# Fitting a minibinder to ThiS, swap by swap

A lone phenylalanine sits near the C-terminus of the bacterial thiamine biosynthesis protein ThiS. It marks one end of the site covered by this 92-residue minibinder, which also spans hydrophobic strands and polar loops.

Target sequence: MKVRINNNEVETQATTVAELAQEQKLPEKGVAVAISNEMVPRTEWAQRALKEGDDIVILKAFCGG

Starting binder: SGELDRLERRIARLFRKAGVPPPAFRRYRESGISQEQILAMLATILVEQYLAPSEAPEMLDIVNRLLPHARGDPNLFRSLQRLRRDVRAMMQ

In silico complex, binder last:
Amino acid sequence: MKVRINNNEVETQATTVAELAQEQKLPEKGVAVAISNEMVPRTEWAQRALKEGDDIVILKAFCGG
Amino acid sequence: SGELDRLERRIARLFRKAGVPPPAFRRYRESGISQEQILAMLATILVEQYLAPSEAPEMLDIVNRLLPHARGDPNLFRSLQRLRRDVRAMMQ
């Protein structure tokens, strides 16, 4: 499916926020995810389904490595 | 706005008190993400993973001041209300 991540179009096989986080290799800590500006609490990532055309913001607190 | 800039500095200070590097705010602003959204997401990271209970009153004040800036975005506003409830729970 196609989604938008930080305003860039991305093709993904992920079906949940948790699967997307793995695919994107997000760190274990210091990450927030929002869909249509609604924050998805970390405890809900495994259950939050992705839809075609979702507008996703991923914010990592730590810059660089 | 000047208030959002001050809230940004207060949030950066909370990251420093938690012993972690403050975020690269400008990188996300360049991607077209609003300052309100960035601050709300960083506040969420702090509350979920880093914020000491002794810092909960400071975060509560930050969230309360951030809420009016989100009035035009129902999804963001609801997320901040949920965050406020979480912060209040830390103070109990």
């Amino acid at each position: 499916m196609k989604v938008r991540i930080n305003n860039n179009e991305v093709e993904t096989q992920a079906t949940t926020v948790a699967e997307l986080a793995q695919e994107q290799k997000l760190p274990e800590k210091g990450v927030a995810v929002a869909i249509s500006n609604e924050m998805v609490p970390r405890t809900e990532w495994a259950q939050r389904a992705l839809k075609e055309g979702d507008d996703i913001v991923i914010l990592k607190a730590f810059c660089g490595g | 706005s000047g208030e959002l800039d001050r809230l940004e500095r207060r949030i950066a200070r909370l990251f420093r008190k938690a012993g972690v590097p403050p975020p690269a705010f400008r990188r996300y602003r360049e991607s077209g993400i609003s300052q309100e959204q960035i601050l709300a997401m960083l506040a969420t990271i702090l509350v979920e993973q880093y914020l000491a209970p002794s810092e909960a009153p400071e975060m509560l004040d930050i969230v309360n001041r951030l809420l009016p800036h989100a009035r035009g975005d129902p999804n963001l506003f609801r997320s901040l209300q949920r965050l406020r409830r979480d912060v209040r729970a830390m103070m109990q």

All structures and binding outcomes here are computational estimates, with nothing measured. Each variant is built on and compared with the parent sequence, meaning the best design so far. Swaps always refer to the binder.

## The target's tail and neighboring strands

Y50E replaces a helix 3 tyrosine that rests against target F62. Predicted binding is about the same, so the parent sequence stays. The glutamate finds no lasting partner, and binder P21 and L42 lose target F62 and A61, respectively, suggesting that this packing is dispensable here.

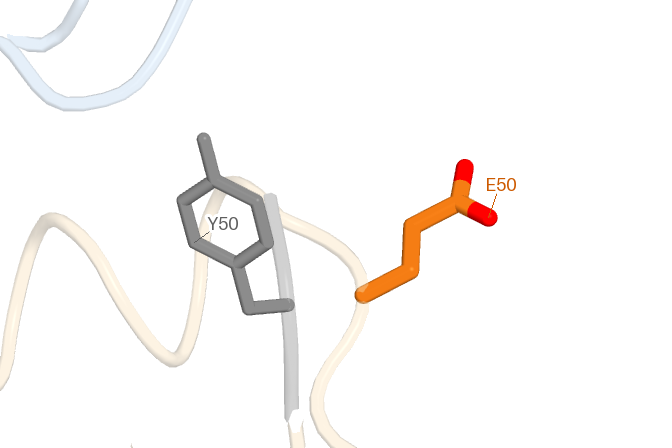
Y50E, with the old binder overlaid on the new pose, shows the old side chain in gray and the new in orange, with no target residue (blue in other close-ups) near enough to draw. Here and below, any dashes link polar atoms that lie close in one sampled model; the description keeps to bonds found in a majority of the models.

Y28M+A40W changes a helix 2 tyrosine that touches target L59 and hydrogen-bonds to the K60 backbone, plus a helix 3 alanine that grazes target M39. The pair is predicted to bind far worse. M28 meets target L59 and A61 without that bond, while W40 spreads over target A34 and N37 through M39. Binder S31 also loses its backbone bond to target N7. The bulky tryptophan may shift the fit, but neither swap is tested alone.

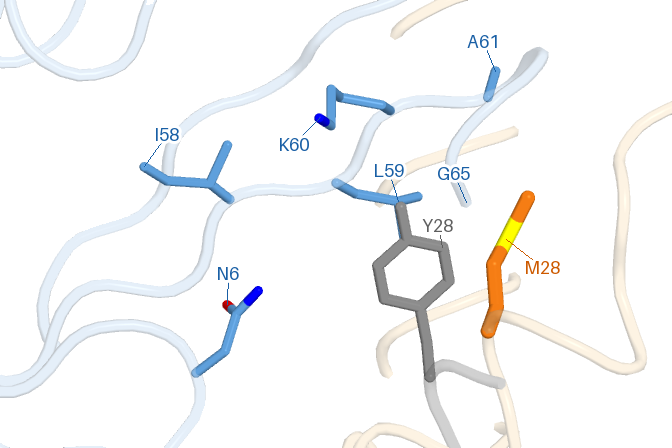
Y28M is shown with target N6, I58, L59, K60, A61 and G65.

V20I enlarges a loop residue lying against target F62. The model sees little difference in binding, and the swap is not kept. Isoleucine touches the same ring, and binder Y50 gains a bond to the target G30 backbone, apparently to little effect.

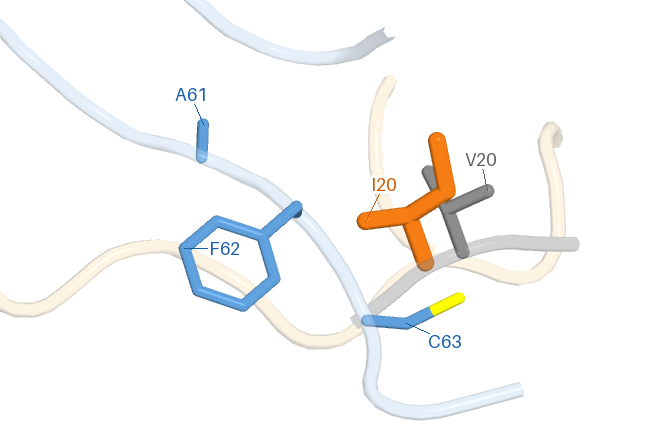
V20I appears beside target A61, F62 and C63.

## Helix 3 across the target's face

Q49K replaces a helix 3 glutamine that leans on target K29 and hydrogen-bonds to the G30 backbone. This is predicted to diminish binding. Lysine holds neither contact, perhaps because its positive charge is unwelcome beside target K29.

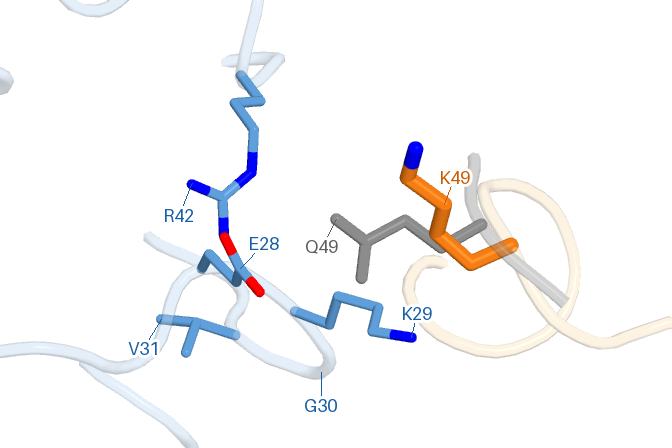
Q49K is drawn with target E28 through V31 and R42.

A40L+M41R alters adjacent helix 3 residues: the alanine skims target M39, while the methionine lies across target A32, V33, A34, M39, V57 and L59. By the model, this variant is far less likely to bind. L40 contacts target M39, and R41 loses target V33 and A34. Burying a charge on hydrophobic strands is a plausible cost, though the leucine may contribute.

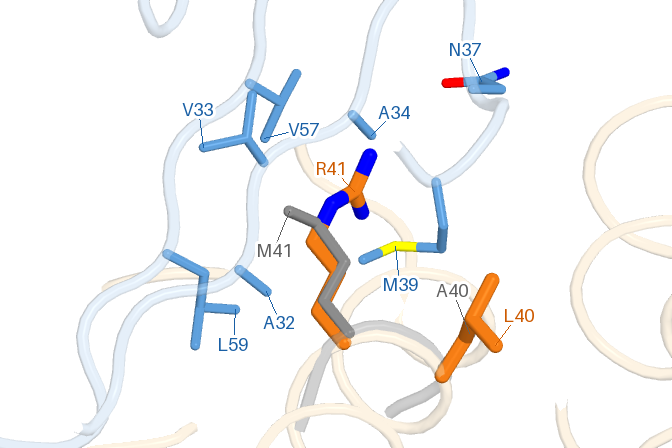
A40L+M41R is shown among target A32, V33, A34, N37, M39, V57 and L59.

F15Y+I45A changes a helix 1 phenylalanine touching target A61 and a helix 3 isoleucine seated on target G30, V31, A32 and A61. Predicted binding falls sharply. Y15 keeps its contact, but A45 only brushes target V31 and A32. An unfilled space at position 45 seems the likelier cause, although the pair cannot establish that.

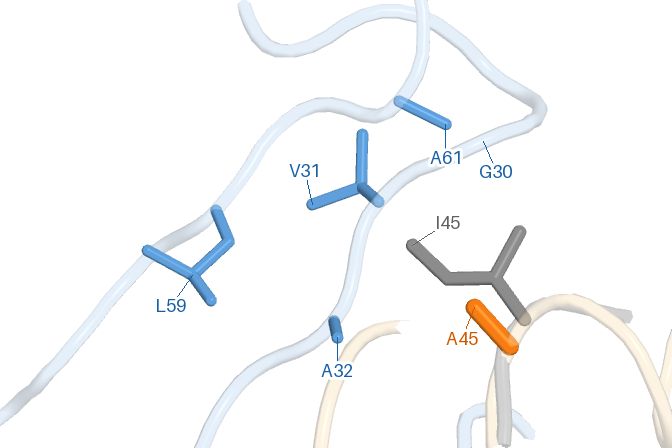
I45A faces target G30, V31, A32, L59 and A61.

Y28Q+Y50F replaces two tyrosines, the first on target L59 and the K60 backbone, the second on target F62. Together they are predicted to boost binding, and this variant becomes the parent sequence. Q28 retains target L59 without the backbone bond, F50 touches both K29 and F62 of the target, and binder F15 also reaches F62. Better nonpolar packing around that ring could explain the gain, but the credit belongs to the pair.

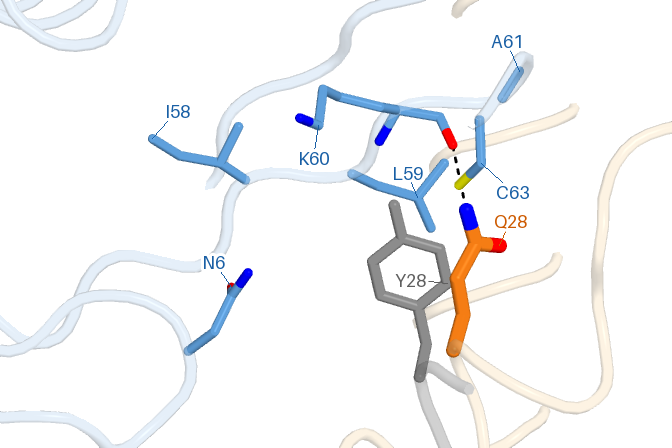
Y28Q is pictured with target N6, I58 through A61, and C63.

S31Y+I45L changes a helix 2 serine whose backbone bonds to target N7, along with the isoleucine on target G30, V31 and A32. The result is predicted to bind much worse. Y31 touches target N6 but loses the bond, L45 loses target A32, and binder F15 leaves the target's tail. Either the missing bond or leucine's different branching could be responsible.

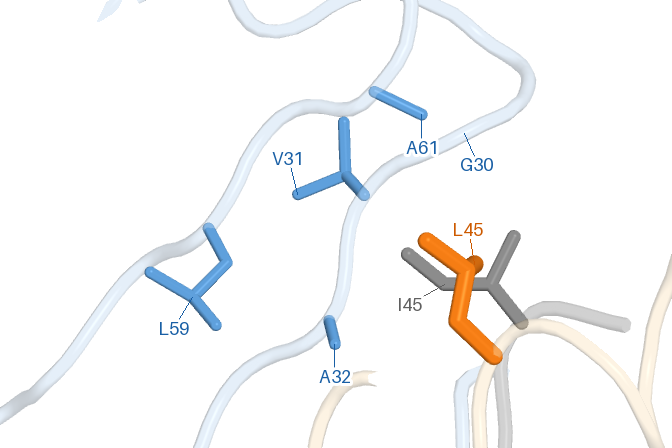
I45L is shown against target G30, V31, A32, L59 and A61.

## The polar rim

E36Q+Q49E alters a helix 3 glutamate with no persistent target contact and the glutamine that, in this parent sequence, touches target K29 and bonds to the E28 and G30 backbones. Predicted binding hardly moves, and neither swap is kept. E49 still holds target K29 and G30, which may be all this position needs.

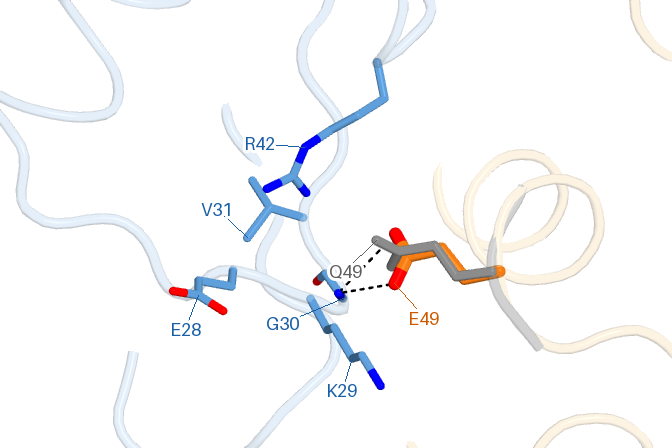
Q49E appears with target E28 through V31 and R42.

E48Q+R82F replaces a helix 3 glutamate bonded to the target R42 backbone and a helix 5 arginine lightly touching target M39 and P41. The model makes this variant much less likely to bind. Q48 loses the bond, F82 has no stable contact, and binder T44 comes off target M39. A carboxylate may be the better backbone partner, though the two effects cannot be separated.

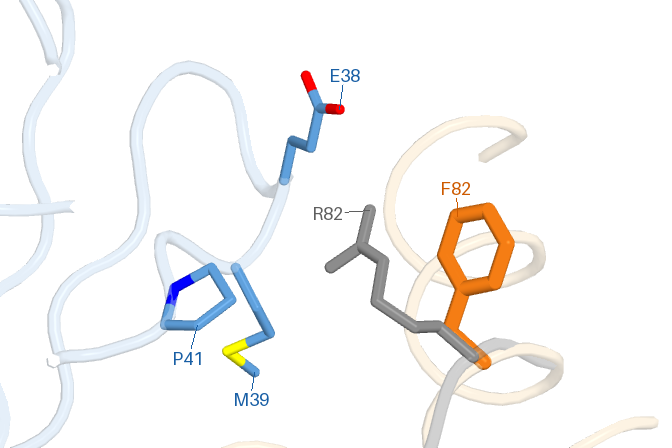
R82F is drawn near target E38, M39 and P41.

## The hydrophobic middle

I45T puts threonine in place of the isoleucine covering target G30, V31 and A32. Alone, it is predicted to diminish binding greatly. T45 reaches only target G30, while binder F15 loses target F62 and binder Q49 loses its bond to target E28. Threonine is also beta-branched, so isoleucine's greater size and nonpolar character probably matter.

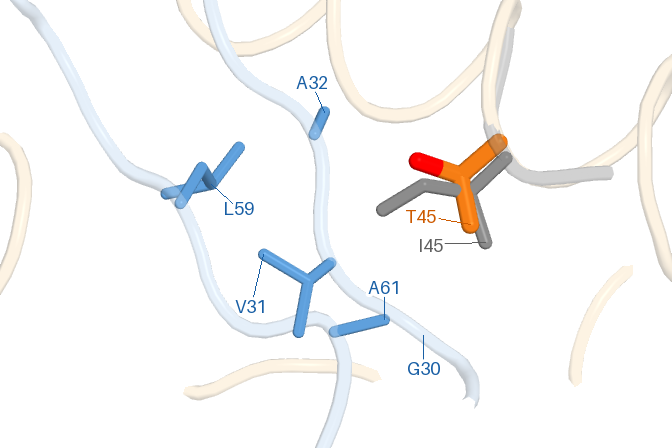
I45T is pictured beside target G30, V31, A32, L59 and A61.

I38V trims a helix 3 isoleucine in marginal contact with target L59. Modelled binding is essentially unchanged, so the parent sequence stands. Valine settles against the same leucine, suggesting that the extra carbon adds little.

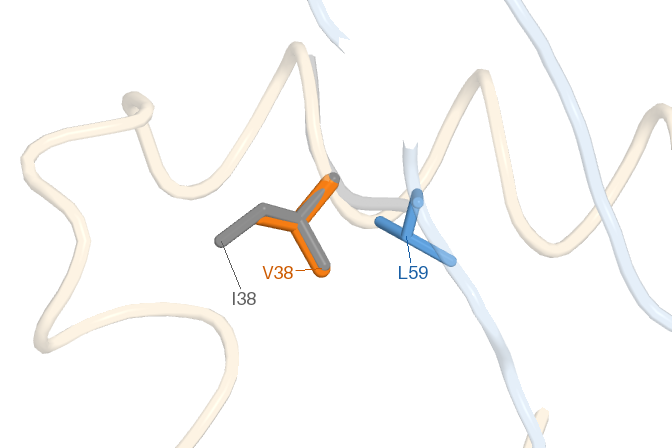
I38V is shown next to target L59.

M41S shortens the methionine spanning target A32, V33, A34, M39, V57 and L59. It is predicted to bind about as well, and is not carried forward. Serine retains only target L59, while binder E48 gains packing against target R42. The contacts do not explain why losing so much costs so little.

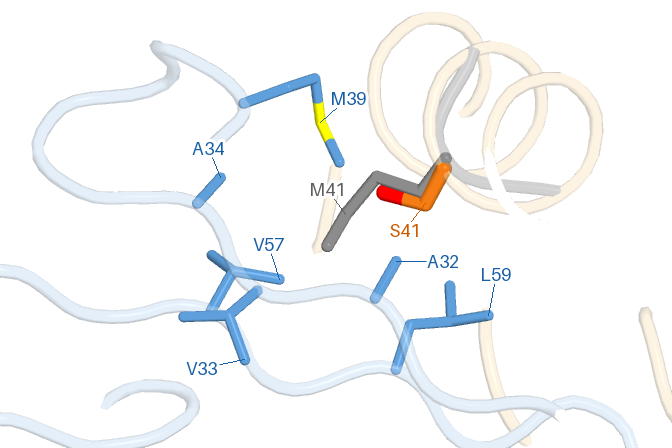
M41S faces target A32, V33, A34, M39, V57 and L59.

M41Y places an aromatic ring where that methionine crosses the target's strands. Predicted binding is far worse. Tyrosine keeps target A34, M39, V57 and L59 but misses A32 and V33. Since serine gives up more without penalty, the likelier problem is accommodating a rigid, bulky ring with a polar tip.

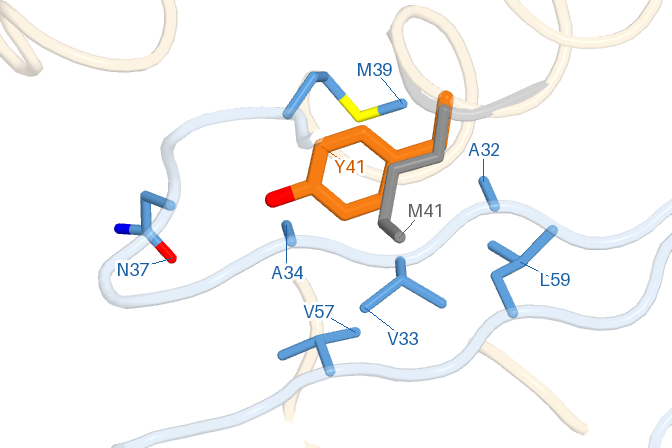
M41Y appears among target A32, V33, A34, N37, M39, V57 and L59.

## Between the target's tail and its K29 loop

F50W+R82A changes the phenylalanine touching target K29 and F62, plus the arginine grazing target M39 and P41. This variant is much less likely to bind, by the model. W50 trades target F62 for G30, binder F15 also loses F62, and A82 makes no lasting contact. Disturbed aromatic packing may be the cause, but so may removal of the arginine.

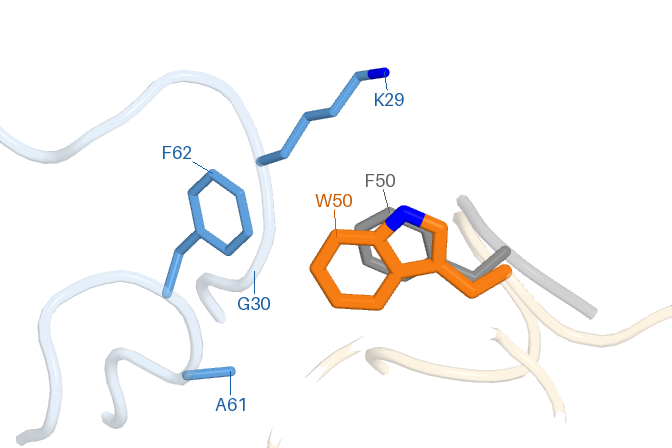
F50W is drawn with target K29, G30, A61 and F62.

Q28Y+Q49D restores tyrosine where glutamine touches target L59, and replaces the glutamine engaging target E28, K29 and G30. Predicted binding stays level, and the parent sequence is retained. Y28 regains the bond to the target K60 backbone, while D49 keeps target K29 and G30, as glutamate does. This hints that F50 matters more than Q28 in their joint gain, though D49 could mask a difference.

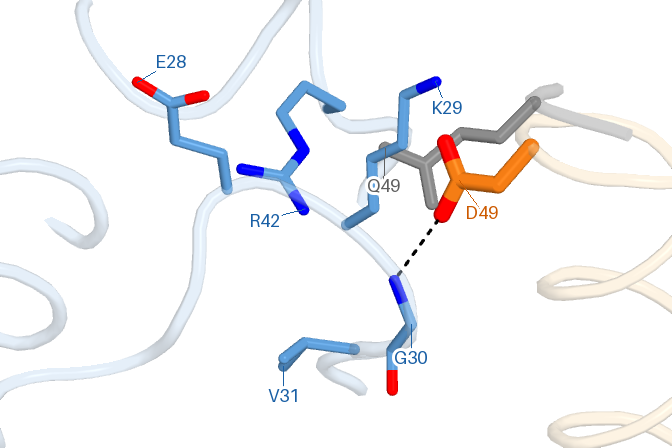
Q49D is shown beside target E28 through V31 and R42.

P23M+I45Y replaces a loop proline on target A61 and the isoleucine on target G30, V31 and A32. The pair is predicted to bind far worse. The model cannot place this binder reliably, so there are no new contacts to interpret. Tyrosine may be too large for its seat, or losing proline may loosen the loop.

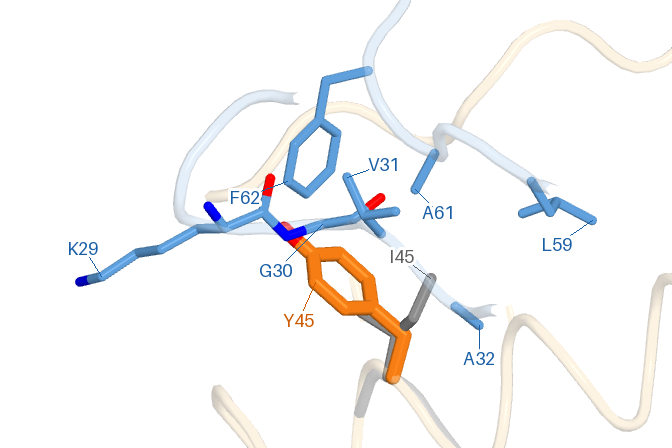
I45Y is overlaid on the earlier design's pose, with target K29 through A32, L59, A61 and F62.

## The start of helix 3

Q37L replaces a helix 3 glutamine resting against target N37. The swap is predicted to boost binding and is carried forward. Leucine keeps that contact and adds target V57, while binder M41 reaches target I58 and binder Q28 bonds to that residue's backbone. Although binder F15 loses target A61, extending the hydrophobic patch probably outweighs this.

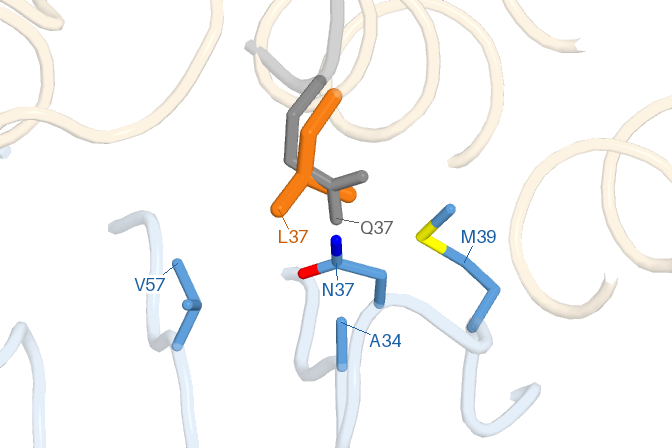
Q37L is pictured with target A34, N37, M39 and V57.

## The whole interface

The best design of the series carries Y28Q+Q37L+Y50F and is predicted to bind far better than the starting binder.

Final binder: SGELDRLERRIARLFRKAGVPPPAFRRQRESGISQELILAMLATILVEQFLAPSEAPEMLDIVNRLLPHARGDPNLFRSLQRLRRDVRAMMQ

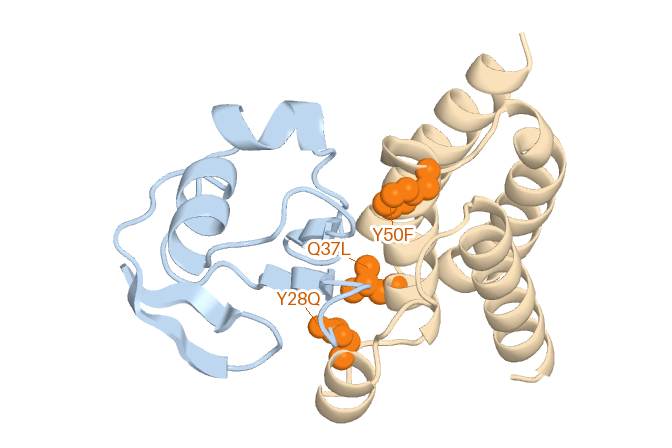
The final complex shows the target in pale blue and the binder in pale orange, with the side chains changed by Y28Q+Q37L+Y50F as orange spheres.

The predictions favor a binder with a nonpolar helix 3 face on the ThiS strands. Keep isoleucine at binder position 45 against target G30, V31 and A32: every variant replacing it fares far worse, although only threonine is tested alone. Use leucine at position 37 to reach target V57. At position 41, methionine covers the most ground and serine is tolerated, but avoid tyrosine and probably arginine. Near the target's tail, the favored pairing is binder F50 on target F62 with binder Q28 on target L59.

Around the rim, the model prefers a residue at binder position 49 that bonds to the target G30 backbone. Glutamine, glutamate and aspartate all manage this, while lysine does not. Binder E48, bonded to the target R42 backbone, and binder R82, salt-bridged to target E44 in the final complex, are best retained, though that evidence comes from paired swaps. The same caveat applies to avoiding tryptophan at binder positions 40 and 50.